# Reading an antibody interface on a DUF6869 domain, one change at a time

The target is a DUF6869 domain-containing protein from bacteria of the PVC group, a family whose name simply marks its function as unknown. The sequence shown may be one domain of it.

Target sequence: MENANQIKKVSTLVDAWFAGEHTMFDSCTEEPEIAWQAILEISQRDLTDEQRALLAGGPLETLLSWHGGSFIDRVVDEAKRSPRFRHLLGGVWRQDMPEEIWERIIKLRKDVW

The binder is an antibody Fv, with a heavy chain (HC) and a light chain (LC), each numbered sequentially from its first residue.

Starting binder sequence: VH: EVQLVESGGGLVQPGGSLRLSCAASGFFLSLIYMSWVRQAPGKGLEWVSVIRYGGSTSYADSVKGRFTISRHNSKNTLYLQMNSLRAEDTAVYYCARQLLGLDVWGQGTTVTVSS VL: DIVMTQSPSFLSASVGDRVTITCRASQGIDYDLAWYQQKPGKAPKLLIYAADKRPSGVPSRFSGSGSGTEFTLTISSLQPEDFATYYCQQDYDNLPPTFGQGTKLEIK

Predicted starting complex, target first:
Amino acid sequence: MENANQIKKVSTLVDAWFAGEHTMFDSCTEEPEIAWQAILEISQRDLTDEQRALLAGGPLETLLSWHGGSFIDRVVDEAKRSPRFRHLLGGVWRQDMPEEIWERIIKLRKDVW
Amino acid sequence: EVQLVESGGGLVQPGGSLRLSCAASGFFLSLIYMSWVRQAPGKGLEWVSVIRYGGSTSYADSVKGRFTISRHNSKNTLYLQMNSLRAEDTAVYYCARQLLGLDVWGQGTTVTVSS
Amino acid sequence: DIVMTQSPSFLSASVGDRVTITCRASQGIDYDLAWYQQKPGKAPKLLIYAADKRPSGVPSRFSGSGSGTEFTLTISSLQPEDFATYYCQQDYDNLPPTFGQGTKLEIK
């Protein structure tokens, strides 16, 4: 029941994002686990360079800025597993991220070819 | 069609204030980074300020504390409030969208600071 | 701040020539480099982003290459409309994004 509700929330966010609806910021800040799953799903699709930049500089950067401590290990793991996901990190800027979070992102960009 | 149009430039005395506007069409400026970049007469390009997705801001050291970038999302308009203007702030000011590099620029508005 | 240095500062060439402009960063910037073209009295126009990617509408004679600290912009066959000033720019690591000093490309 809870699992099915979360799957529907993720699917709704993904569909909205591809439709050009702009609701992901609130999910990144207030429902970060749902937003993380949506970001993962979108990142696996065949994205244009523009779509990839929008995902990186908006939702992914926001998730890391607000909840970096909770997600950085997962971001590292996914970047090592997925060249597509690693490519997203090129569009992420530090903003107000703690230095320890940002240092891990920068190492991924440098260490993953 | 994506377009940016600046306005609000003019002649102002040192110590004065001026507010620049940048009207965006063809996209929502709240979903991406927006920057101001200036160019002094006969000189190169100098980044001035950025407002990010989510609203955080950054400034070049030369303008920090004097300039304020902001936006009005429902009007789809970016602003640069410039206070305590100096002769060295004389330039053409461009607004630019940052998505795949600075991929869309306005035509610029000229600010002249002269006693 | 990351200092971007372009070479040459001035270049004279003929229509049909192959032209190369270089840009060096004072520290590693990965692939976070863009190239812009600016004609007198006009706003800059993006030519290349992410070191080697060409946006839609930019002619295929423009290409970029490089990573780390050394980058090049190449125009494979110079056209009359390509005489302009060219700037590189880095936006690495939330450091203030800085531009190179420019390369003015003039007709020979």
């Amino acid at each position: 029941m809870e699992n099915a509700n979360q799957i529907k929330k993720v699917s709704t966010l993904v569909d909205a994002w591809f439709a050009g609806e702009h609701t992901m910021f609130d999910s990144c800040t207030e429902e970060p686990e749902i937003a993380w799953q949506a970001i993962l799903e979108i990142s696996q699709r065949d994205l244009t360079d523009e779509q990839r930049a929008l995902l990186a500089g908006g939702p992914l950067e926001t998730l890391l800025s607000w909840h970096g401590g909770s997600f950085i290990d997962r971001v590292v793991d996914e970047a090592k597993r997925s060249p597509r996901f690693r490519h997203l990190l090129g569009g992420v800027w530090r903003q107000d991220m703690p230095e320890e979070i940002w240092e891990r992102i920068i190492k991924l960009r440098k260490d993953v070819w | 069609e994506v377009q940016l149009v600046e306005s609000g430039g003019g002649l102002v005395q040192p110590g004065g204030s001026l507010r620049l506007s940048c009207a965006a069409s063809g996209f929502f400026l709240s979903l991406i980074y927006m920057s101001w970049v200036r160019q002094a007469p006969g000189k190169g390009l100098e980044w001035v300020s950025v407002i990010r997705y989510g609203g955080s801001t950054s400034y070049a050291d030369s303008v920090k504390g004097r300039f304020t970038i902001s936006r009005h999302n429902s009007k789809n308009t970016l602003y640069l409030q410039m206070n305590s203007l100096r002769a060295e702030d004389t330039a053409v000011y461009y607004c630019a969208r940052q998505l795949l590099g600075l991929d869309v620029w306005g035509q610029g508005t000229t600010v002249t600071v002269s006693s | 701040d990351i200092v971007m240095t372009q070479s040459p500062s001035f270049l004279s060439a003929s229509v049909g020539d192959r032209v190369t402009i270089t840009c060096r960063a004072s520290q590693g910037i990965d692939y976070d480099l863009a190239w812009y073209q600016q004609k007198p009295g006009k706003a800059p126009k993006l030519l290349i982003y992410a070191a080697d990617k060409r946006p839609s509408g930019v002619p295929s004679r423009f290409s970029g290459s490089g990573s780390g600290t050394e980058f090049t912009l190449t125009i494979s066959s110079l056209q009359p409309e390509d005489f302009a000033t060219y700037y590189c720019q880095q936006d690495y690591d939330n450091l203030p994004p800085t531009f190179g000093q420019g390369t003015k490309l003039e007709i020979k």

The site is mostly helical, with a loop running through Trp93, Arg94, Gln95 and Asp96. It mixes acidic residues (Asp49, Glu50, Glu61), basic ones (Arg109, Lys110), greasy ones (Leu54, Ile106) and two tryptophans (Trp93, Trp102). Binder residues below always carry HC or LC; residues without a chain label belong to the target.

The structures are computed, not measured, and every binding effect described here comes from a structure prediction model's scoring of the interface. "The parent sequence" means the best design so far, beginning with the starting binder.

## Trial 1: HC R52F and HC L99K

Q: HC Arg52 only grazes Gln95, while HC Leu99 packs against Glu50, Ala53 and Leu54. What happens when the first becomes phenylalanine and the second lysine?

A: The pair is predicted to weaken binding, so the parent sequence stays. Neither new side chain is placed with confidence. A likely factor is that lysine puts a charge where leucine had greasy contact with Ala53 and Leu54, though the two changes are not separated.

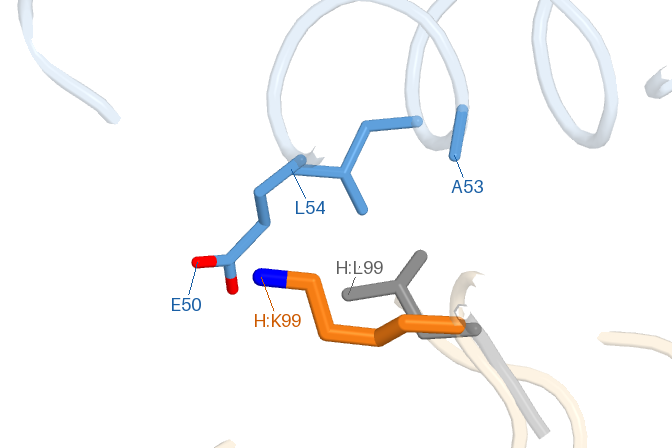
HC L99K laid onto the parent's pose, with the old side chain gray, the new one orange, and target residues Glu50, Ala53 and Leu54 blue. Only one of the repeated predictions is pictured each time, with dashes for its possible hydrogen bonds; a bond that most other predictions lack is treated as absent in the text.

## Trial 2: HC Y53H, HC L100Y and LC Y92F

Q: HC Tyr53 hydrogen-bonds to the backbone of Phe25 and packs on Phe25, Gly58 and Pro59. HC Leu100 lightly touches Ala53, and LC Tyr92 has no lasting contact. Do histidine, tyrosine and phenylalanine serve better in these places?

A: The triple change is a poorer predicted binder, and the parent sequence is kept. The model is unsure where any of the three new side chains goes. HC Tyr53 had the most to lose, and the smaller, more polar histidine may not replace its contacts.

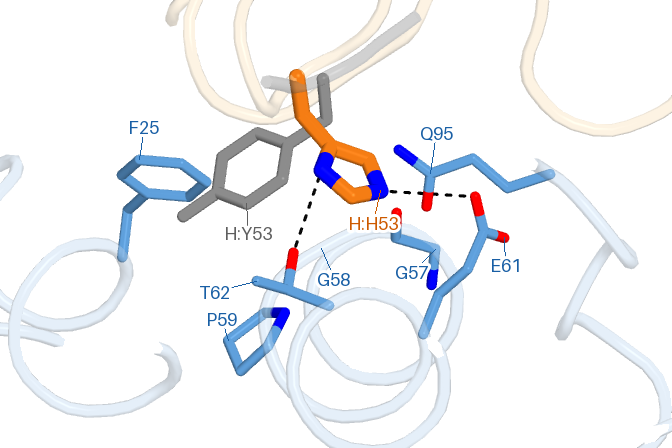
HC Y53H beside target residues Phe25, Gly57, Gly58, Pro59, Glu61, Thr62 and Gln95.

## Trial 3: HC Y53E

Q: Here HC Tyr53, with the same contacts to Phe25, Gly58 and Pro59, is changed alone. Can glutamate take its place?

A: The modelled interaction gets weaker, and this time the loss belongs to one change. The parent sequence carries on. Glutamate has no dependable position in the model. It lacks the aromatic ring that packed on Phe25 and Pro59, and its negative charge probably sits poorly in a region that already holds Glu61.

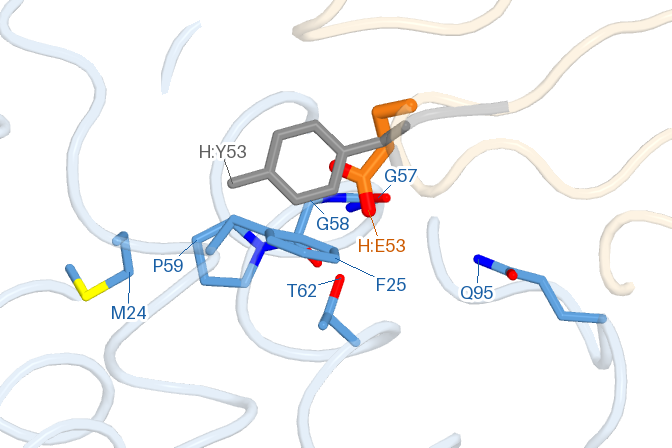
HC Y53E laid onto the parent's pose, near target residues Met24, Phe25, Gly57, Gly58, Pro59, Thr62 and Gln95.

## Trial 4: HC Y33L, LC D32Q and LC N94K

Q: HC Tyr33 hydrogen-bonds to Glu61 and packs on Trp93. LC Asp32 forms a salt bridge with Arg109, and LC Asn94 brushes Arg94 and Gln95. What if these become leucine, glutamine and lysine?

A: The combination comes out behind in the prediction, leaving the parent sequence in place. None of the new side chains settles reliably. Leucine cannot hydrogen-bond to Glu61 through its side chain, and glutamine has no charge to offer Arg109; either loss could contribute.

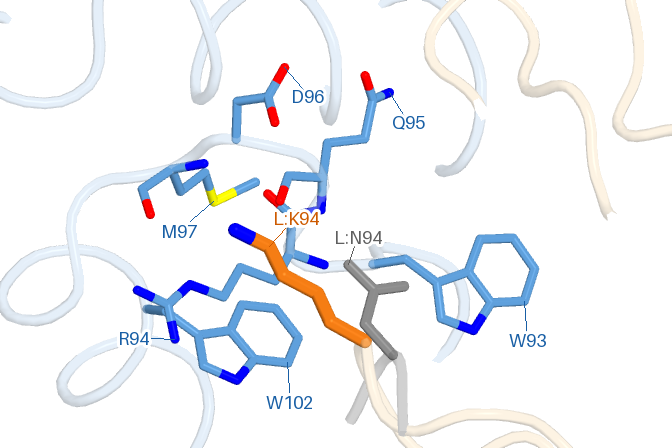
LC N94K laid onto the parent's pose, near target residues Trp93, Arg94, Gln95, Asp96, Met97 and Trp102.

## Trial 5: HC S56F, LC Y49N and LC D93I

Q: All three original residues touch the target only lightly: HC Ser56 at Asp96, LC Tyr49 at Asp49, and LC Asp93 at Trp102. Is there room for improvement with phenylalanine, asparagine and isoleucine?

A: Not with this set, which is inferior by the score; the parent sequence is unchanged. The new side chains have no trustworthy placement. The original contacts are too slight to explain the drop, and nothing shows which change matters most.

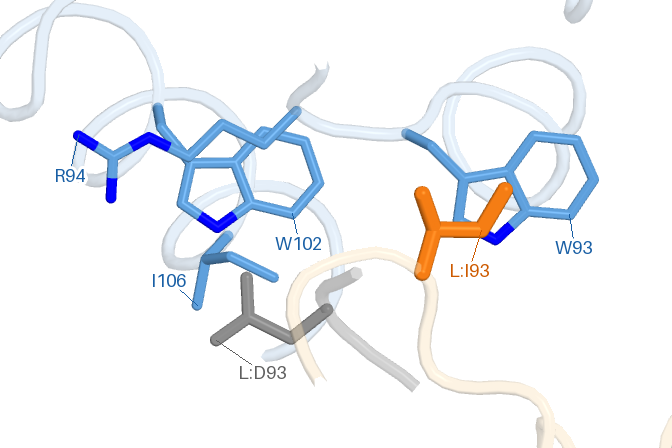
LC D93I laid onto the parent's pose, near target residues Trp93, Arg94, Trp102 and Ile106.

## Trial 6: HC L31M and LC D30E

Q: HC Leu31 packs on His22, and LC Asp30 forms a salt bridge with Arg109. Both changes are conservative, swapping greasy for greasy and acid for acid. Do they preserve the interface?

A: Binding is predicted to weaken, so neither change is adopted. The model commits to no position for methionine or glutamate. Since both keep the general chemistry, the contacts do not explain the result.

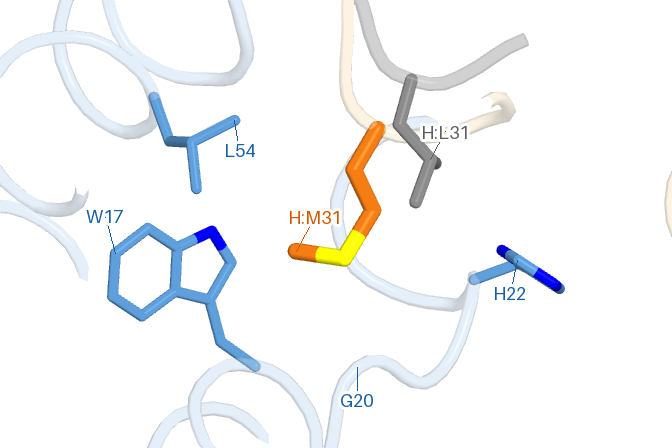
HC L31M beside target residues Trp17, Gly20, His22 and Leu54.

## Trial 7: LC D30I

Q: The same LC Asp30, still in its salt bridge with Arg109, now becomes isoleucine. Does giving up that charge cost anything?

A: The change is predicted to strengthen binding, and LC D30I joins the parent sequence. LC Ile30 packs on Ile106, while neighboring LC Tyr31 gains a hydrogen bond to the backbone of Arg109 and packs on Trp113. A greasy side chain likely suits Ile106, and LC Asp32 remains as an acidic partner for Arg109.

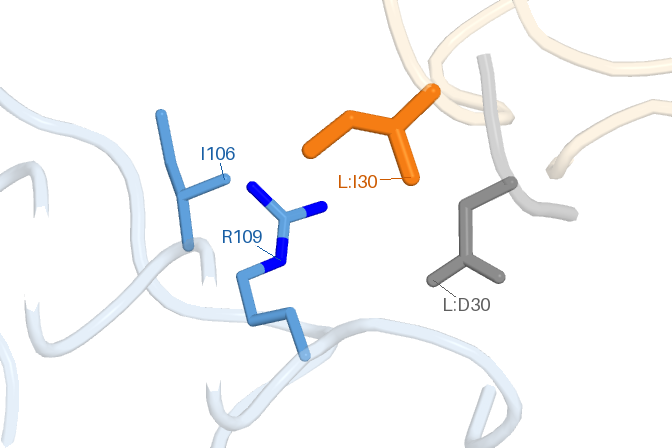
LC D30I beside target residues Ile106 and Arg109.

## Trial 8: HC F28P and LC Y31D

Q: HC Phe28 packs on His22. LC Tyr31 hydrogen-bonds to the backbone of Arg109 and packs on Arg109 and Trp113. What do proline and aspartate do here?

A: The pair is a better predicted binder, and both changes are carried forward. HC Pro28 makes no lasting contact, but LC Asp31 forms a salt bridge with Arg109, and LC Ile30 now packs on that arginine too. LC Lys53 loses its packing on Trp113. The opposite charges at LC Asp31 and Arg109 offer a plausible reason, though the share of each change is unknown.

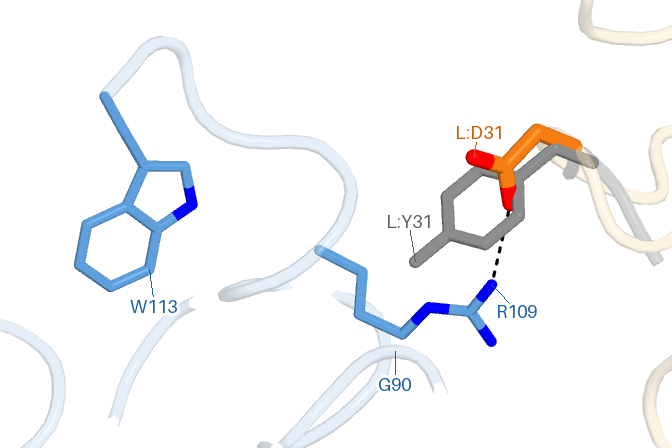
LC Y31D beside target residues Gly90, Arg109 and Trp113.

## Trial 9: LC D91L

Q: LC Asp91 lightly touches Trp93. Would a greasy leucine make more of that tryptophan?

A: The prediction barely moves, and the parent sequence stays as it is. LC Leu91 touches Trp93 as lightly as aspartate did, which fits the absence of a clear effect.

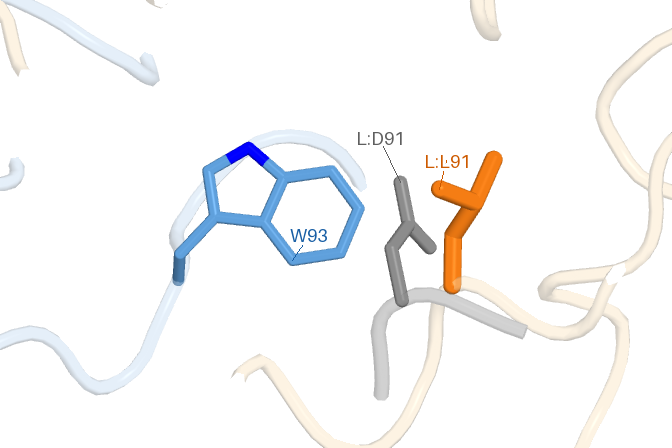
LC D91L beside target residue Trp93.

## Trial 10: HC L99W and LC D32Q

Q: HC Leu99 packs on Glu50, Ala53 and Leu54, and LC Asp32 holds a salt bridge with Arg109. Can a large aromatic and a neutral amide replace them?

A: The modelled interaction gets much weaker, and both changes are dropped. Neither newcomer has a well-defined place. Tryptophan may be too bulky for leucine's spot, and glutamine gives up the charge facing Arg109; the trial cannot apportion the loss.

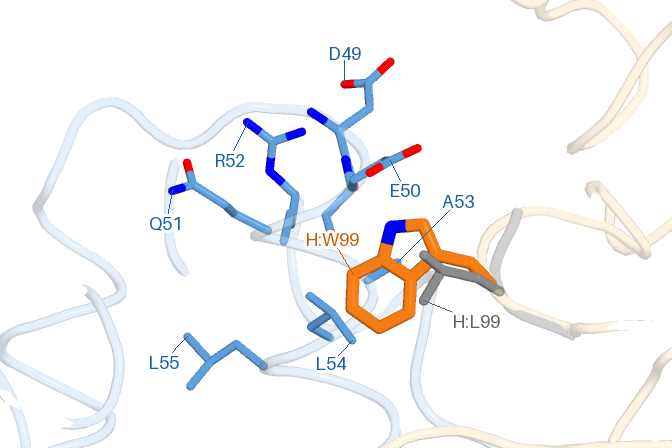
HC L99W laid onto the parent's pose, near target residues Asp49, Glu50, Gln51, Arg52, Ala53, Leu54 and Leu55.

## Trial 11: HC L31I and LC Y92F

Q: In the current parent sequence, HC Leu31 packs on Thr23 and LC Tyr92 packs on Ile106. How do isoleucine and phenylalanine compare?

A: Together they come out ahead in the prediction, and both enter the parent sequence. HC Ile31 packs on His22 and Leu54, LC Phe92 keeps its packing on Ile106, and LC Asp93 gains contact with Arg94. The greasy contact with Leu54 may help, but the two changes are not tested apart.

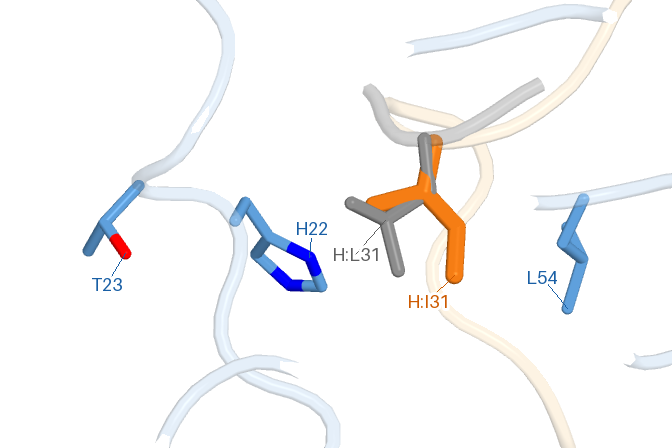
HC L31I beside target residues His22, Thr23 and Leu54.

## Trial 12: HC S56K

Q: HC Ser56 now hydrogen-bonds to Gln95, with Asp96 next door. Does a lysine improve on it?

A: By the score it is about level with the parent sequence, which is retained. HC Lys56 does form a salt bridge with Asp96, as opposite charges would suggest, but HC Ile32 loses its packing on Leu54. One may offset the other.

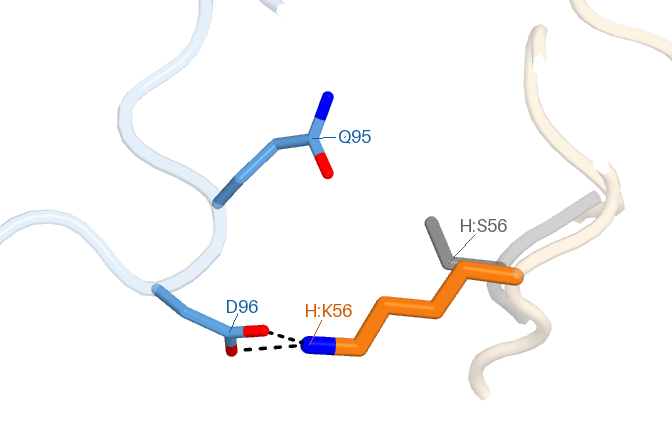
HC S56K beside target residues Gln95 and Asp96.

## Trial 13: HC Y33L and HC Q98V

Q: HC Tyr33 hydrogen-bonds to Glu61 and packs on Trp93, where HC Gln98 packs as well. Are leucine and valine enough to hold this corner?

A: The double change is far inferior by the score, and the parent sequence stands. Both new residues still pack on Trp93, but the bond to Glu61 is gone. On the light chain, LC Ile30 loses Ile106, LC Asp31 loses its salt bridge with Arg109, and LC Asp93 loses Arg94. Losing a polar partner for Glu61 probably hurts, though HC Q98V may also contribute.

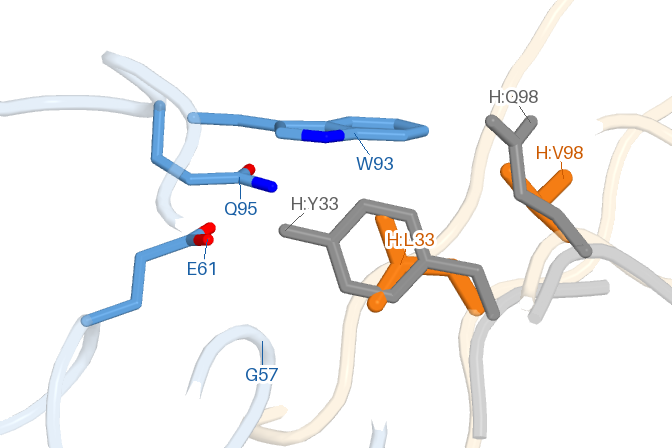
HC Y33L and HC Q98V beside target residues Gly57, Glu61, Trp93 and Gln95.

## Trial 14: HC S56K, HC Q98L and LC N94P

Q: HC Ser56 hydrogen-bonds to Gln95, HC Gln98 packs on Trp93, and LC Asn94 has no stable contact. What do lysine, leucine and proline add?

A: Very little overall: predicted binding is roughly unchanged, and the parent sequence remains. HC Lys56 pairs with Asp96, HC Leu98 and LC Pro94 both pack on Trp93, and HC Tyr33 gains a hydrogen bond to Gln95. The contacts do not explain why these additions bring no clear gain.

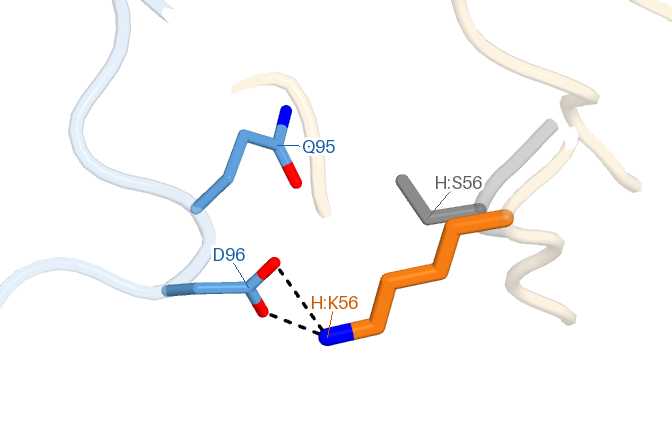
HC S56K, from the triple change, beside target residues Gln95 and Asp96.

## Trial 15: HC Y53R and HC Q98F

Q: HC Tyr53 still bonds to the backbone of Phe25 and packs on Phe25, Gly58 and Pro59, while HC Gln98 packs on Trp93. Could arginine, with Glu61 nearby, and phenylalanine do more?

A: The pair is a poorer predicted binder and is not kept. HC Arg53 does reach Glu61 with a salt bridge and hydrogen-bonds to the backbone of Gly57, and HC Phe98 stays on Trp93. Yet contact with Phe25 and Pro59 disappears, as does HC Ile32's with Leu54 and HC Leu100's with Glu50. The new charge pair seemingly does not repay the lost packing.

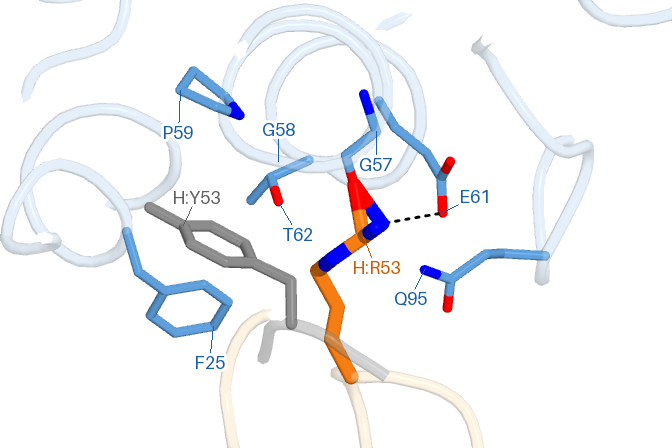
HC Y53R beside target residues Phe25, Gly57, Gly58, Pro59, Glu61, Thr62 and Gln95.

## Trial 16: HC R52H, HC L99F and LC D93G

Q: HC Arg52 packs on Gln95, and HC Leu99 on Glu50, Ala53 and Leu54. LC Asp93 packs on Arg94 and Trp102 and hydrogen-bonds to Trp102. How do histidine, phenylalanine and glycine fare?

A: Binding is predicted to weaken, and the parent sequence is kept. HC His52 hydrogen-bonds to Glu61 and stays on Gln95. HC Phe99 keeps Glu50 and Leu54 but loses Ala53, and LC Gly93 retains only a backbone-to-backbone bond with Arg94. Glycine has no side chain to reach Trp102, one possible reason among three changes.

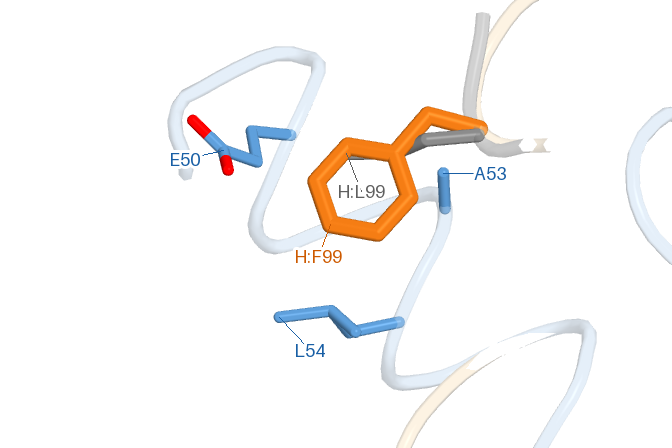
HC L99F beside target residues Glu50, Ala53 and Leu54.

## Trial 17: HC I32V, HC S56K and LC L95F

Q: HC Ile32 packs on Leu54, HC Ser56 hydrogen-bonds to Gln95, and LC Leu95 has no settled contact. What follows from valine, lysine and phenylalanine?

A: The trio is superior by the score, and all three changes are carried forward. HC Val32 only skims Leu54, and LC Asp93 loses Arg94, but HC Lys56 pairs with Asp96 and LC Phe95 packs on Trp93. Aromatic contact at Trp93 is a reasonable explanation, since HC S56K alone made little difference, but the trial does not isolate it.

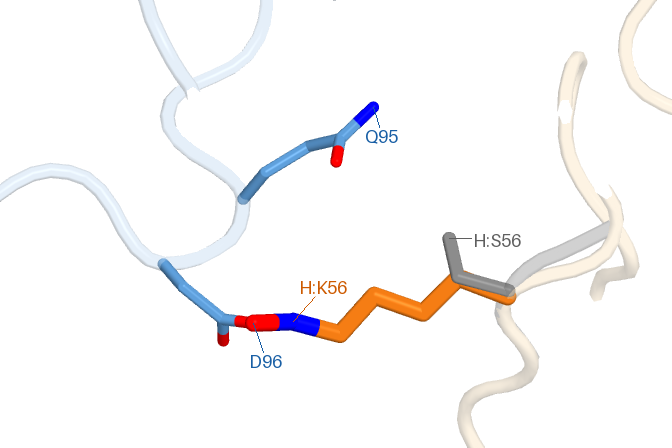
HC S56K, from this triple change, beside target residues Gln95 and Asp96.

## The final design

The last parent sequence is the overall best, and it is predicted to bind far better than the starting binder. It carries HC F28P, L31I, I32V and S56K, with LC D30I, Y31D, Y92F and L95F. The model is moderately confident in this interface; whether the design really binds is unknown.

Final binder sequence: VH: EVQLVESGGGLVQPGGSLRLSCAASGFPLSIVYMSWVRQAPGKGLEWVSVIRYGGKTSYADSVKGRFTISRHNSKNTLYLQMNSLRAEDTAVYYCARQLLGLDVWGQGTTVTVSS VL: DIVMTQSPSFLSASVGDRVTITCRASQGIIDDLAWYQQKPGKAPKLLIYAADKRPSGVPSRFSGSGSGTEFTLTISSLQPEDFATYYCQQDFDNFPPTFGQGTKLEIK

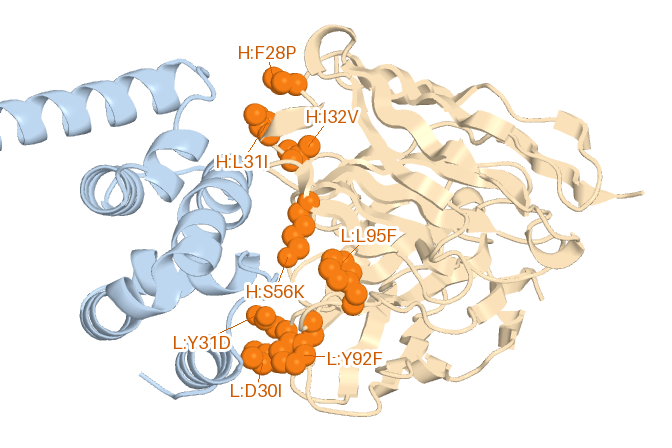
The whole final complex, with the target pale blue, the binder pale orange, and side chains that differ from the start shown as orange spheres.

## What this target wants from a binder

The predictions favor an aromatic residue at HC 53. Tyrosine packs on Phe25 and Pro59, and glutamate alone is worse; histidine and arginine also fall behind, though alongside other changes. HC 33 likewise favors tyrosine, which serves both Glu61 and Trp93, as leucine loses in both of its combinations.

At HC 99, leucine suits the patch formed by Glu50, Ala53 and Leu54. Lysine, tryptophan and phenylalanine all appear in losing sets, so charge and extra bulk look risky. HC 31 accepts isoleucine against His22 and Leu54. Lysine at HC 56 can pair with Asp96, but alone it brings no clear gain.

On the light chain, isoleucine at 30 is the best-supported change, packing near Ile106. Acids at 31 and 32 face Arg109, and neutral glutamine at 32 appears only in losing sets. Phenylalanine at 92 and 95 fits Ile106 and Trp93, though neither is tested alone. LC Asp93 is best left in place, with the same caution.

Above all, the predictions advise against trading established packing for a single new charge pair, and against reading every added contact as a gain.